# Redesigning a minibinder against chorismate mutase

A methionine, with its flexible, greasy side chain, sits on a helix of chorismate mutase from a Spirochaetales bacterium. Our 91-residue binder starts with its second and third helices against this residue and its neighbors. All structures and binding outcomes here are computer predictions, not measurements.

Target: MESRVVAIRGAIQIAEDSCTAIGEATGRLFHAICMANTLLEEEMISIMFSLTPDLKSMNPATALRRNYPSIMVPLFCTQEAVIEGMLPRTIRVIIHCYSTREEIKHIYLDGAATLRRDLENNYS

Starting binder: SKDERIIEHLEEMLESLEEIIEEVKDDPKAKDQLLNALLYTEKMLEAGKDPEEIGKIFFTFFLLFIEDNPSLQPYKDLAEEGKQKFEELAQ

Backbone model:
Amino acid sequence: MESRVVAIRGAIQIAEDSCTAIGEATGRLFHAICMANTLLEEEMISIMFSLTPDLKSMNPATALRRNYPSIMVPLFCTQEAVIEGMLPRTIRVIIHCYSTREEIKHIYLDGAATLRRDLENNYS
Amino acid sequence: SKDERIIEHLEEMLESLEEIIEEVKDDPKAKDQLLNALLYTEKMLEAGKDPEEIGKIFFTFFLLFIEDNPSLQPYKDLAEEGKQKFEELAQ
Repeated sequence: MESRVVAIRGAIQIAEDSCTAIGEATGRLFHAICMANTLLEEEMISIMFSLTPDLKSMNPATALRRNYPSIMVPLFCTQEAVIEGMLPRTIRVIIHCYSTREEIKHIYLDGAATLRRDLENNYS
Repeated sequence: SKDERIIEHLEEMLESLEEIIEEVKDDPKAKDQLLNALLYTEKMLEAGKDPEEIGKIFFTFFLLFIEDNPSLQPYKDLAEEGKQKFEELAQ
């Protein structure tokens, strides 16, 4: 069957604003998405990160490029909108990619599990 | 070659994962995590990705899944021994 363009979302909440914490969390989130969706770099179109305003120490896109110096996928990072009740210290990502999978798994780690839209992502 | 030995070791680990998936009972989360690790690792090998990088990712997540899932605790020694051998081959 022909591949289609999909968007895979993820998020992770971290304990502190530091380069080490952001770097480690970015890597965990990225690999968890890739593993759960059997996703290779060459299938990706773009990777867009966002940070809540309380995370200032490091750009997740820079952290990812450090771990994958040869990555060719366009990377972008923005700041989250400031909304009352927003979850603090959160890194979010959206990956647009080609996929032939029937089901896409969105990944919400640590405290970000409260952002889960679909309880089925922990099933099976 | 070094890469060939790493690939052989990873393939043996994937066979072990298949056996573990069959043995684990009443833990669909653990089974799903191991199946995804198996499928992702196979896909990376087929795509010709660097075996050393594949191994680093594989053992990082395998040990994390064991830590997070009590049903996988019996396989901790197998995972750590497999990681040890991988690290020796990768040197």

Each variant makes replacements in the best binder so far, the incumbent.

## Aspartate 32 to glutamate, lysine 43 to arginine

Would this variant bind more weakly than the incumbent, or more strongly? Probably neither; the predictions are roughly equal.

Both second-helix replacements preserve charge. Position 32 keeps its salt bridge to target Lys105, while 43 still pairs with target Glu43 and hydrogen-bonds to the backbone of Thr38. Neither is kept.

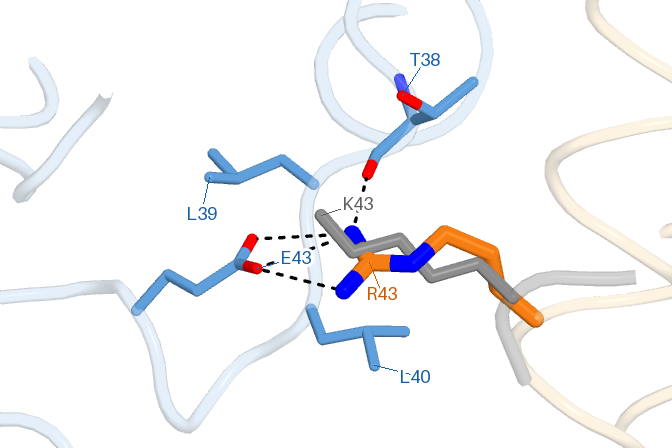
Lysine 43 to arginine near Thr38 and Glu43, with the old side chain gray, the new orange and target residues blue. Only one of the repeated predictions is pictured each time, with dashes for its possible hydrogen bonds; the description keeps to bonds found in a majority of the models.

## Alanine 37 to isoleucine, lysine 49 to leucine

Is this pair bad news for predicted binding? Yes, very bad.

On the second helix, Ala37 nestles against target Met35, which isoleucine only grazes. In the binder's loop, leucine gives up Lys49's salt bridge to target Glu42 and its contact with Leu40. The whole binder docks differently, and neither replacement can be blamed alone.

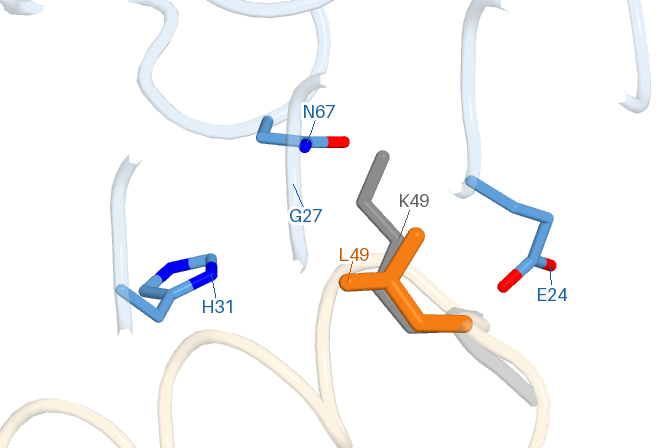
Lysine 49 to leucine near target His31 and Asn67, with the old binder laid onto the new pose.

## Leucine 39 to methionine, tyrosine 40 to alanine

Is this variant a weaker or stronger partner? Far weaker, the prediction says.

On the second helix, Leu39 only brushes target Thr38, but Tyr40 covers target Cys34, Met35 and Thr38. The variant cannot be placed reliably. Losing the ring is a plausible cause, though the methionine may contribute.

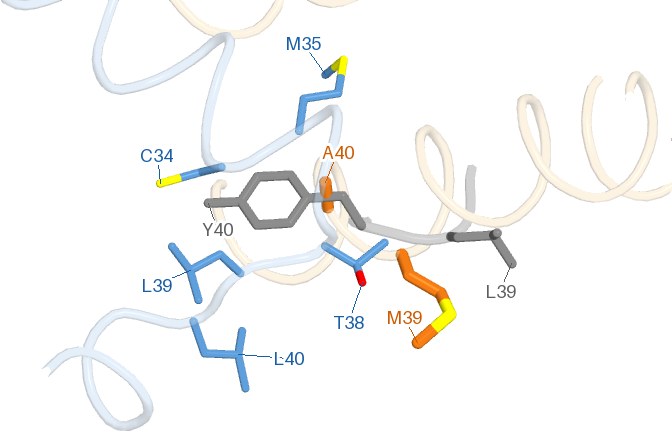
Tyrosine 40 to alanine and leucine 39 to methionine near target Cys34, Met35 and Thr38.

## Asparagine 36 to aspartate, phenylalanine 61 to tyrosine

Would these replacements weaken or strengthen binding? Probably neither, as modelled.

Second-helix Asp36 trades contact with target Met35 for a salt bridge to Lys105 and a hydrogen bond to Tyr123. Third-helix Tyr61 keeps the ring's packing and hydrogen-bonds to the target backbone at Arg28 and Ala32. These bonds may merely repay the cost of shedding water. The incumbent stays.

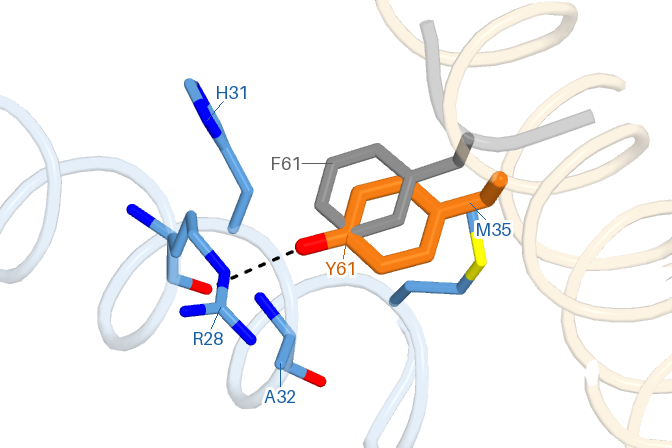
Phenylalanine 61 to tyrosine near target Arg28, His31, Ala32 and Met35.

## Aspartate 32 to asparagine, alanine 37 to glutamine

Do these changes spell trouble for binding? Yes, it is predicted to weaken.

The binder's neutral Asn32 loses the salt bridge to target Lys105. Its Gln37 still lies against target Met35, but brings a polar amide to a greasy neighbor. Either could be responsible.

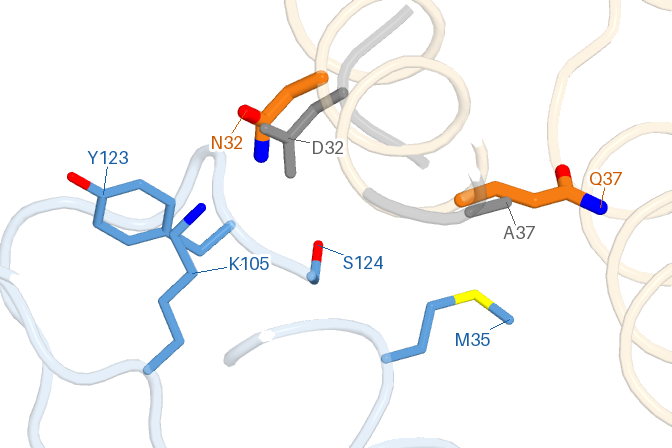
Aspartate 32 to asparagine and alanine 37 to glutamine near target Met35 and Lys105.

## Phenylalanine 61 to asparagine

Is the Asn61 variant a weaker or stronger partner? Weaker, by the computation.

The binder's Phe61 spans target His31, Ala32 and Met35. Asparagine gains a hydrogen bond to His31 but no longer reaches Ala32, suggesting that a small polar group cannot replace a broad ring here.

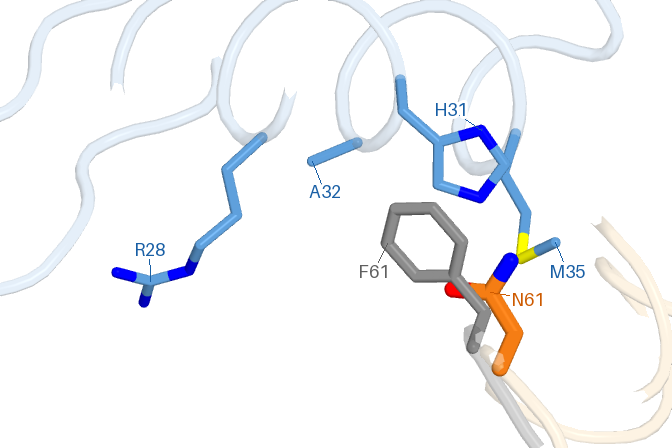
Phenylalanine 61 to asparagine near target His31, Ala32 and Met35.

## Leucine 39 to glutamate, lysine 43 to arginine

Would this variant bind more weakly or more strongly? More strongly, the prediction says, and it becomes the incumbent.

Where leucine skimmed target Thr38, Glu39 rests against it, hydrogen-bonds to it and forms a salt bridge with target Arg101. Arg43 keeps most of lysine's contacts. Binder Asn36 gains hydrogen bonds to target Ala36 and Arg101 but leaves Met35, and binder Ile57 leaves target His31. The new charge pair is a tempting explanation, although glutamate is never tested alone.

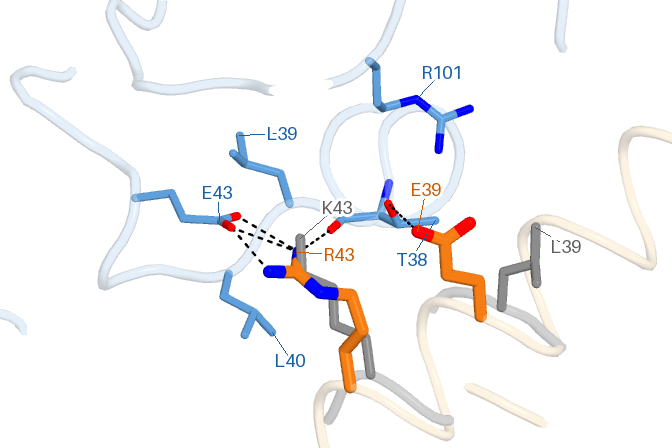
Leucine 39 to glutamate and lysine 43 to arginine near target Thr38, Glu43 and Arg101.

## Leucine 45 to isoleucine

Is this replacement bad news for predicted binding? No, neither good nor bad.

Neither side chain makes lasting contact with the target from this second-helix position, so the interface probably notices little. Leucine stays.

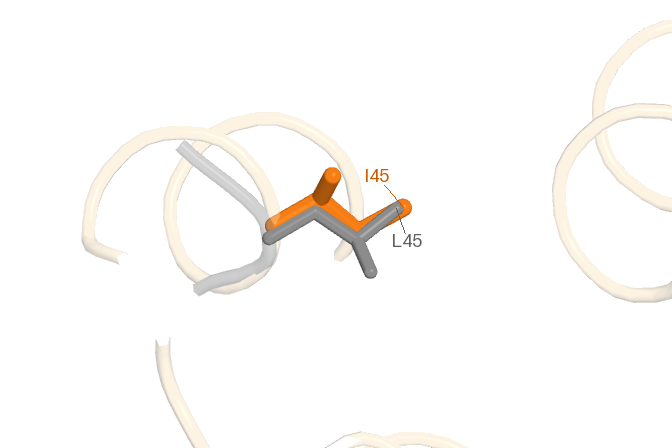
Leucine 45 to isoleucine, with no target residue close enough to draw.

## Alanine 47 to leucine

Is the Leu47 variant a weaker or stronger partner? Much weaker, as modelled.

Late in the second helix, Ala47 just reaches target Leu40 and Glu42. Leucine presses against Leu40, and binder Ile57 regains target His31, but binder Asn36 loses its bond to target Arg101. Crowding is possible, though the contacts hardly explain so large a drop.

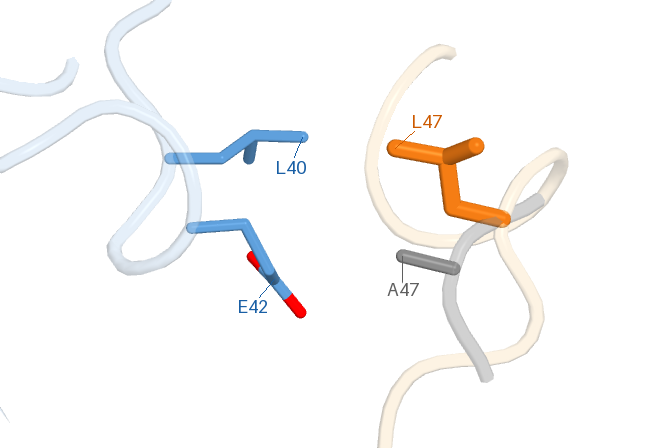
Alanine 47 to leucine near target Leu40 and Glu42.

## Aspartate 68 to lysine

Would this charge reversal weaken or strengthen binding? It is predicted to strengthen it, and Lys68 joins the incumbent.

On the third helix, aspartate grazes target Ser124, and lysine only grazes Asn122 and Ser124. The benefit may be indirect: binder Glu53 now hydrogen-bonds to target Tyr68, while binder Ile57 and Leu64 settle against target His31 and Tyr123, respectively.

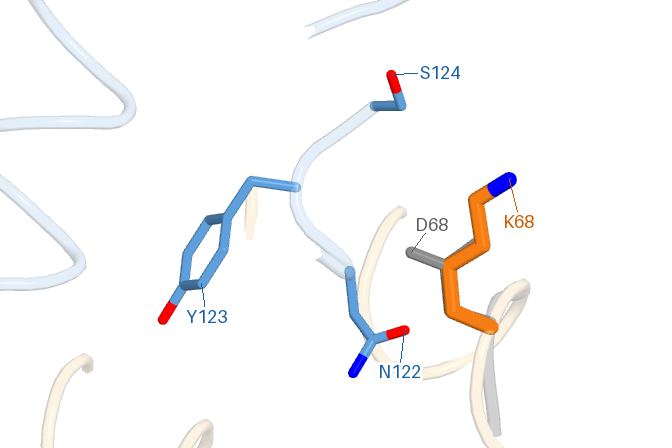
Aspartate 68 to lysine near target Asn122, Tyr123 and Ser124.

## Leucine 64 to lysine

Is lysine here bad news for binding? Yes, according to the prediction.

Third-helix Leu64 leans on target Tyr123, whereas lysine finds no steady partner. Hydrogen bonds to target Thr38 and Tyr68 also disappear. The Tyr123 ring seems better served by a nonpolar neighbor.

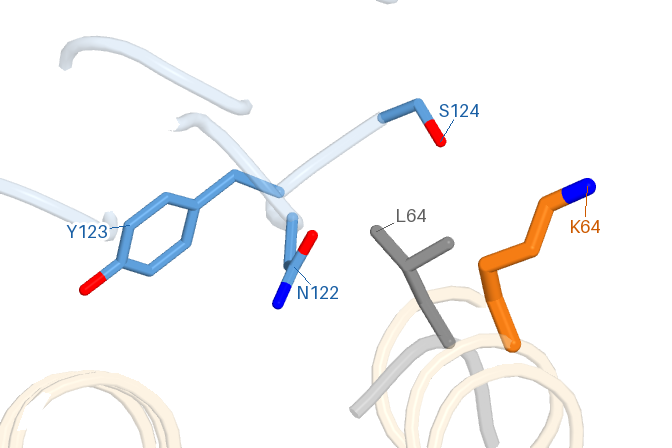
Leucine 64 to lysine near target Tyr123.

## Alanine 47 to valine

Is the Val47 variant a weaker or stronger partner? Apparently neither, in the computation.

Valine turns alanine's glancing touch on target Leu40 into real packing, without benefit. Given leucine's result, there seems to be room for only modest growth. Alanine stays.

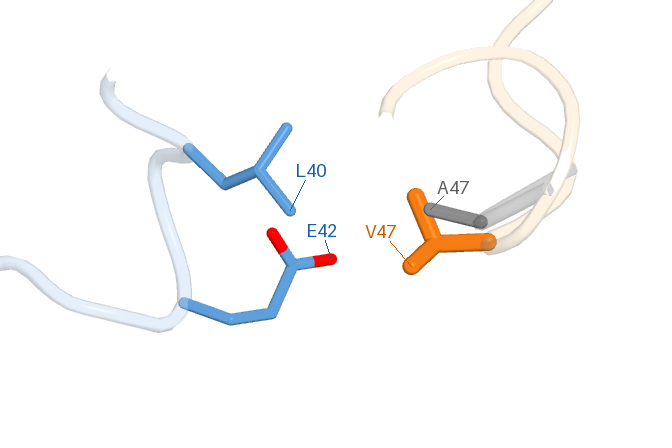
Alanine 47 to valine near target Leu40 and Glu42.

## Tyrosine 40 to phenylalanine

Would the Phe40 variant bind more weakly or more strongly? Roughly equal binding is predicted.

Both rings cover target Cys34, Met35, Thr38 and Leu40, suggesting that the hydroxyl is dispensable. New polar contacts elsewhere, to target Glu120 and Tyr123, bring no clear gain, and tyrosine stays.

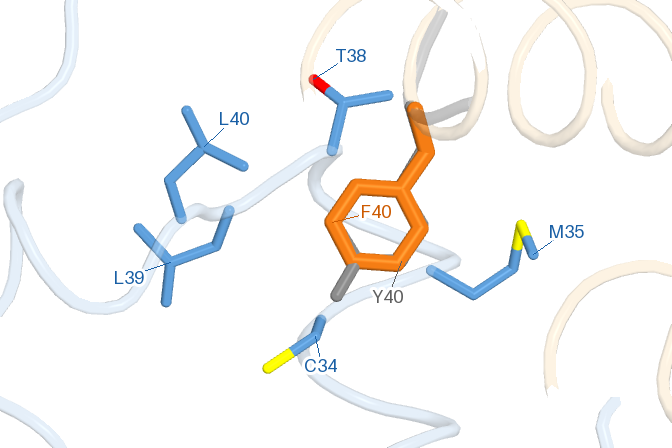
Tyrosine 40 to phenylalanine near target Cys34, Met35, Thr38 and Leu40.

## Phenylalanine 65 to leucine

Does this replacement bode ill for binding? Yes, the predicted loss is large.

In the incumbent, third-helix Phe65 lies against target Tyr123, which leucine scarcely reaches. Binder Glu53 also loses its bond to target Tyr68. Fresh contacts with target Asn122 and Ser124 apparently cannot compensate.

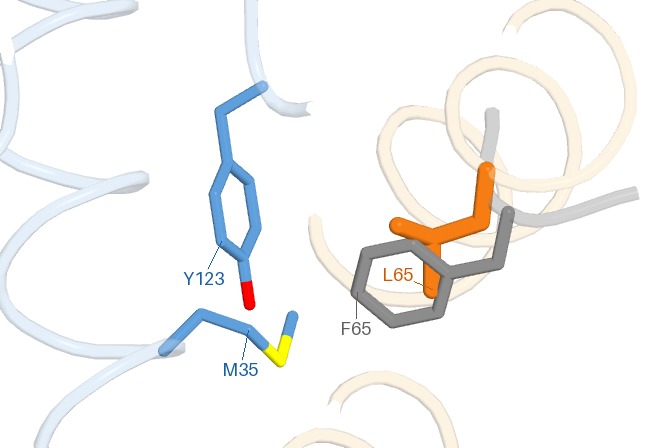
Phenylalanine 65 to leucine near target Met35 and Tyr123.

## Phenylalanine 65 to histidine

Is the His65 variant a weaker or stronger partner? Weaker, the modelling suggests.

Histidine keeps the contact with target Tyr123, although binder Leu64 loses its own. The setback is smaller than with leucine, hinting that a flat ring helps and a nonpolar ring helps more.

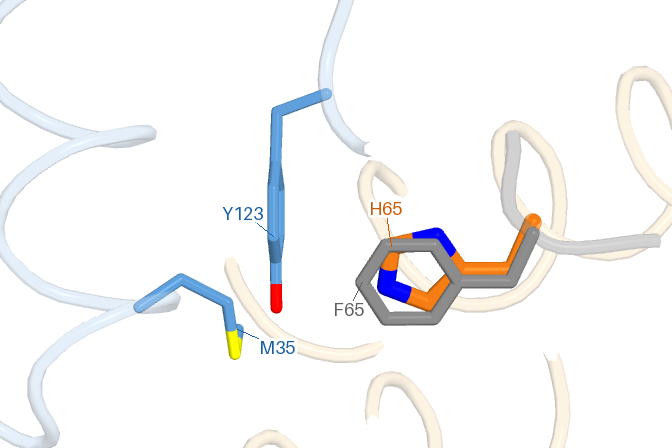
Phenylalanine 65 to histidine near target Met35 and Tyr123.

## Phenylalanine 61 to isoleucine

Would the Ile61 variant bind more weakly or more strongly? Far more weakly, by prediction.

The binder's Phe61 now touches target His31, Ala32, Met35 and Tyr123; isoleucine retains only Met35. Even polar asparagine reached His31 and cost less, albeit in an earlier incumbent. Shape and reach seem to matter beyond greasiness.

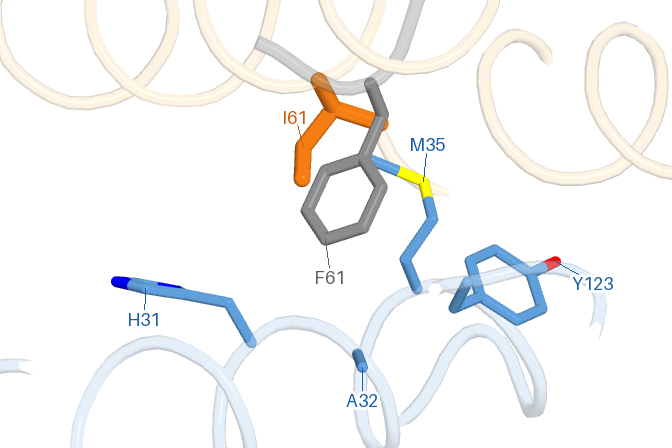
Phenylalanine 61 to isoleucine near target His31, Ala32, Met35 and Tyr123.

## Aspartate 32 to leucine, lysine 49 to serine

Is this pair bad news for computed binding? Yes, very bad.

The replacements remove the binder's partners for target Lys105 and Glu42, and no trustworthy docked arrangement emerges. Those salt bridges may help orient the binder, but their separate contributions are unresolved.

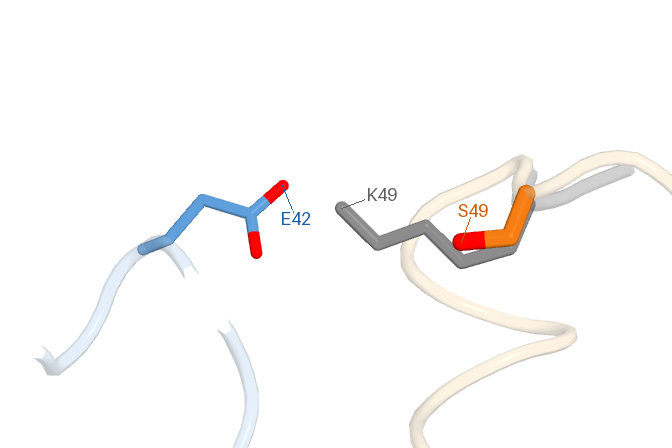
Lysine 49 to serine near target Glu42, with the variant laid onto the earlier design's pose.

## What this target wants from a binder

The best design carries leucine 39 to glutamate, lysine 43 to arginine and aspartate 68 to lysine. Its predicted binding is far better than the starting binder's, and its interface is modelled with confidence.

Final binder: SKDERIIEHLEEMLESLEEIIEEVKDDPKAKDQLLNALEYTERMLEAGKDPEEIGKIFFTFFLLFIEKNPSLQPYKDLAEEGKQKFEELAQ

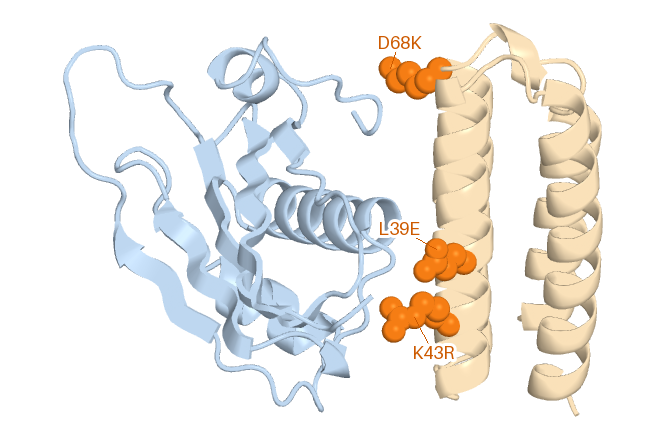
The final complex, with the target pale blue, the binder pale orange and changed side chains as orange spheres.

The predictions favor an aromatic center on the binder: tyrosine or phenylalanine at 40 over target Cys34 and Met35, a broad ring at 61 across target His31, Ala32 and Met35, and phenylalanine at 65 with leucine at 64 against target Tyr123.

Around that center, they favor complementary charges. Binder Asp32, Glu39, Arg43 and Lys49 meet target Lys105, Arg101, Glu43 and Glu42, respectively, though the evidence comes from paired replacements. Lysine is also preferred to aspartate at binder position 68, despite little direct contact.

They argue against trading the binder's rings for smaller or aliphatic side chains, putting lysine at 64 or enlarging 47 to leucine. Less certainly, they discourage removing the charges at 32 and 49 or enlarging Ala37. An extra contact alone is no promise of better predicted binding.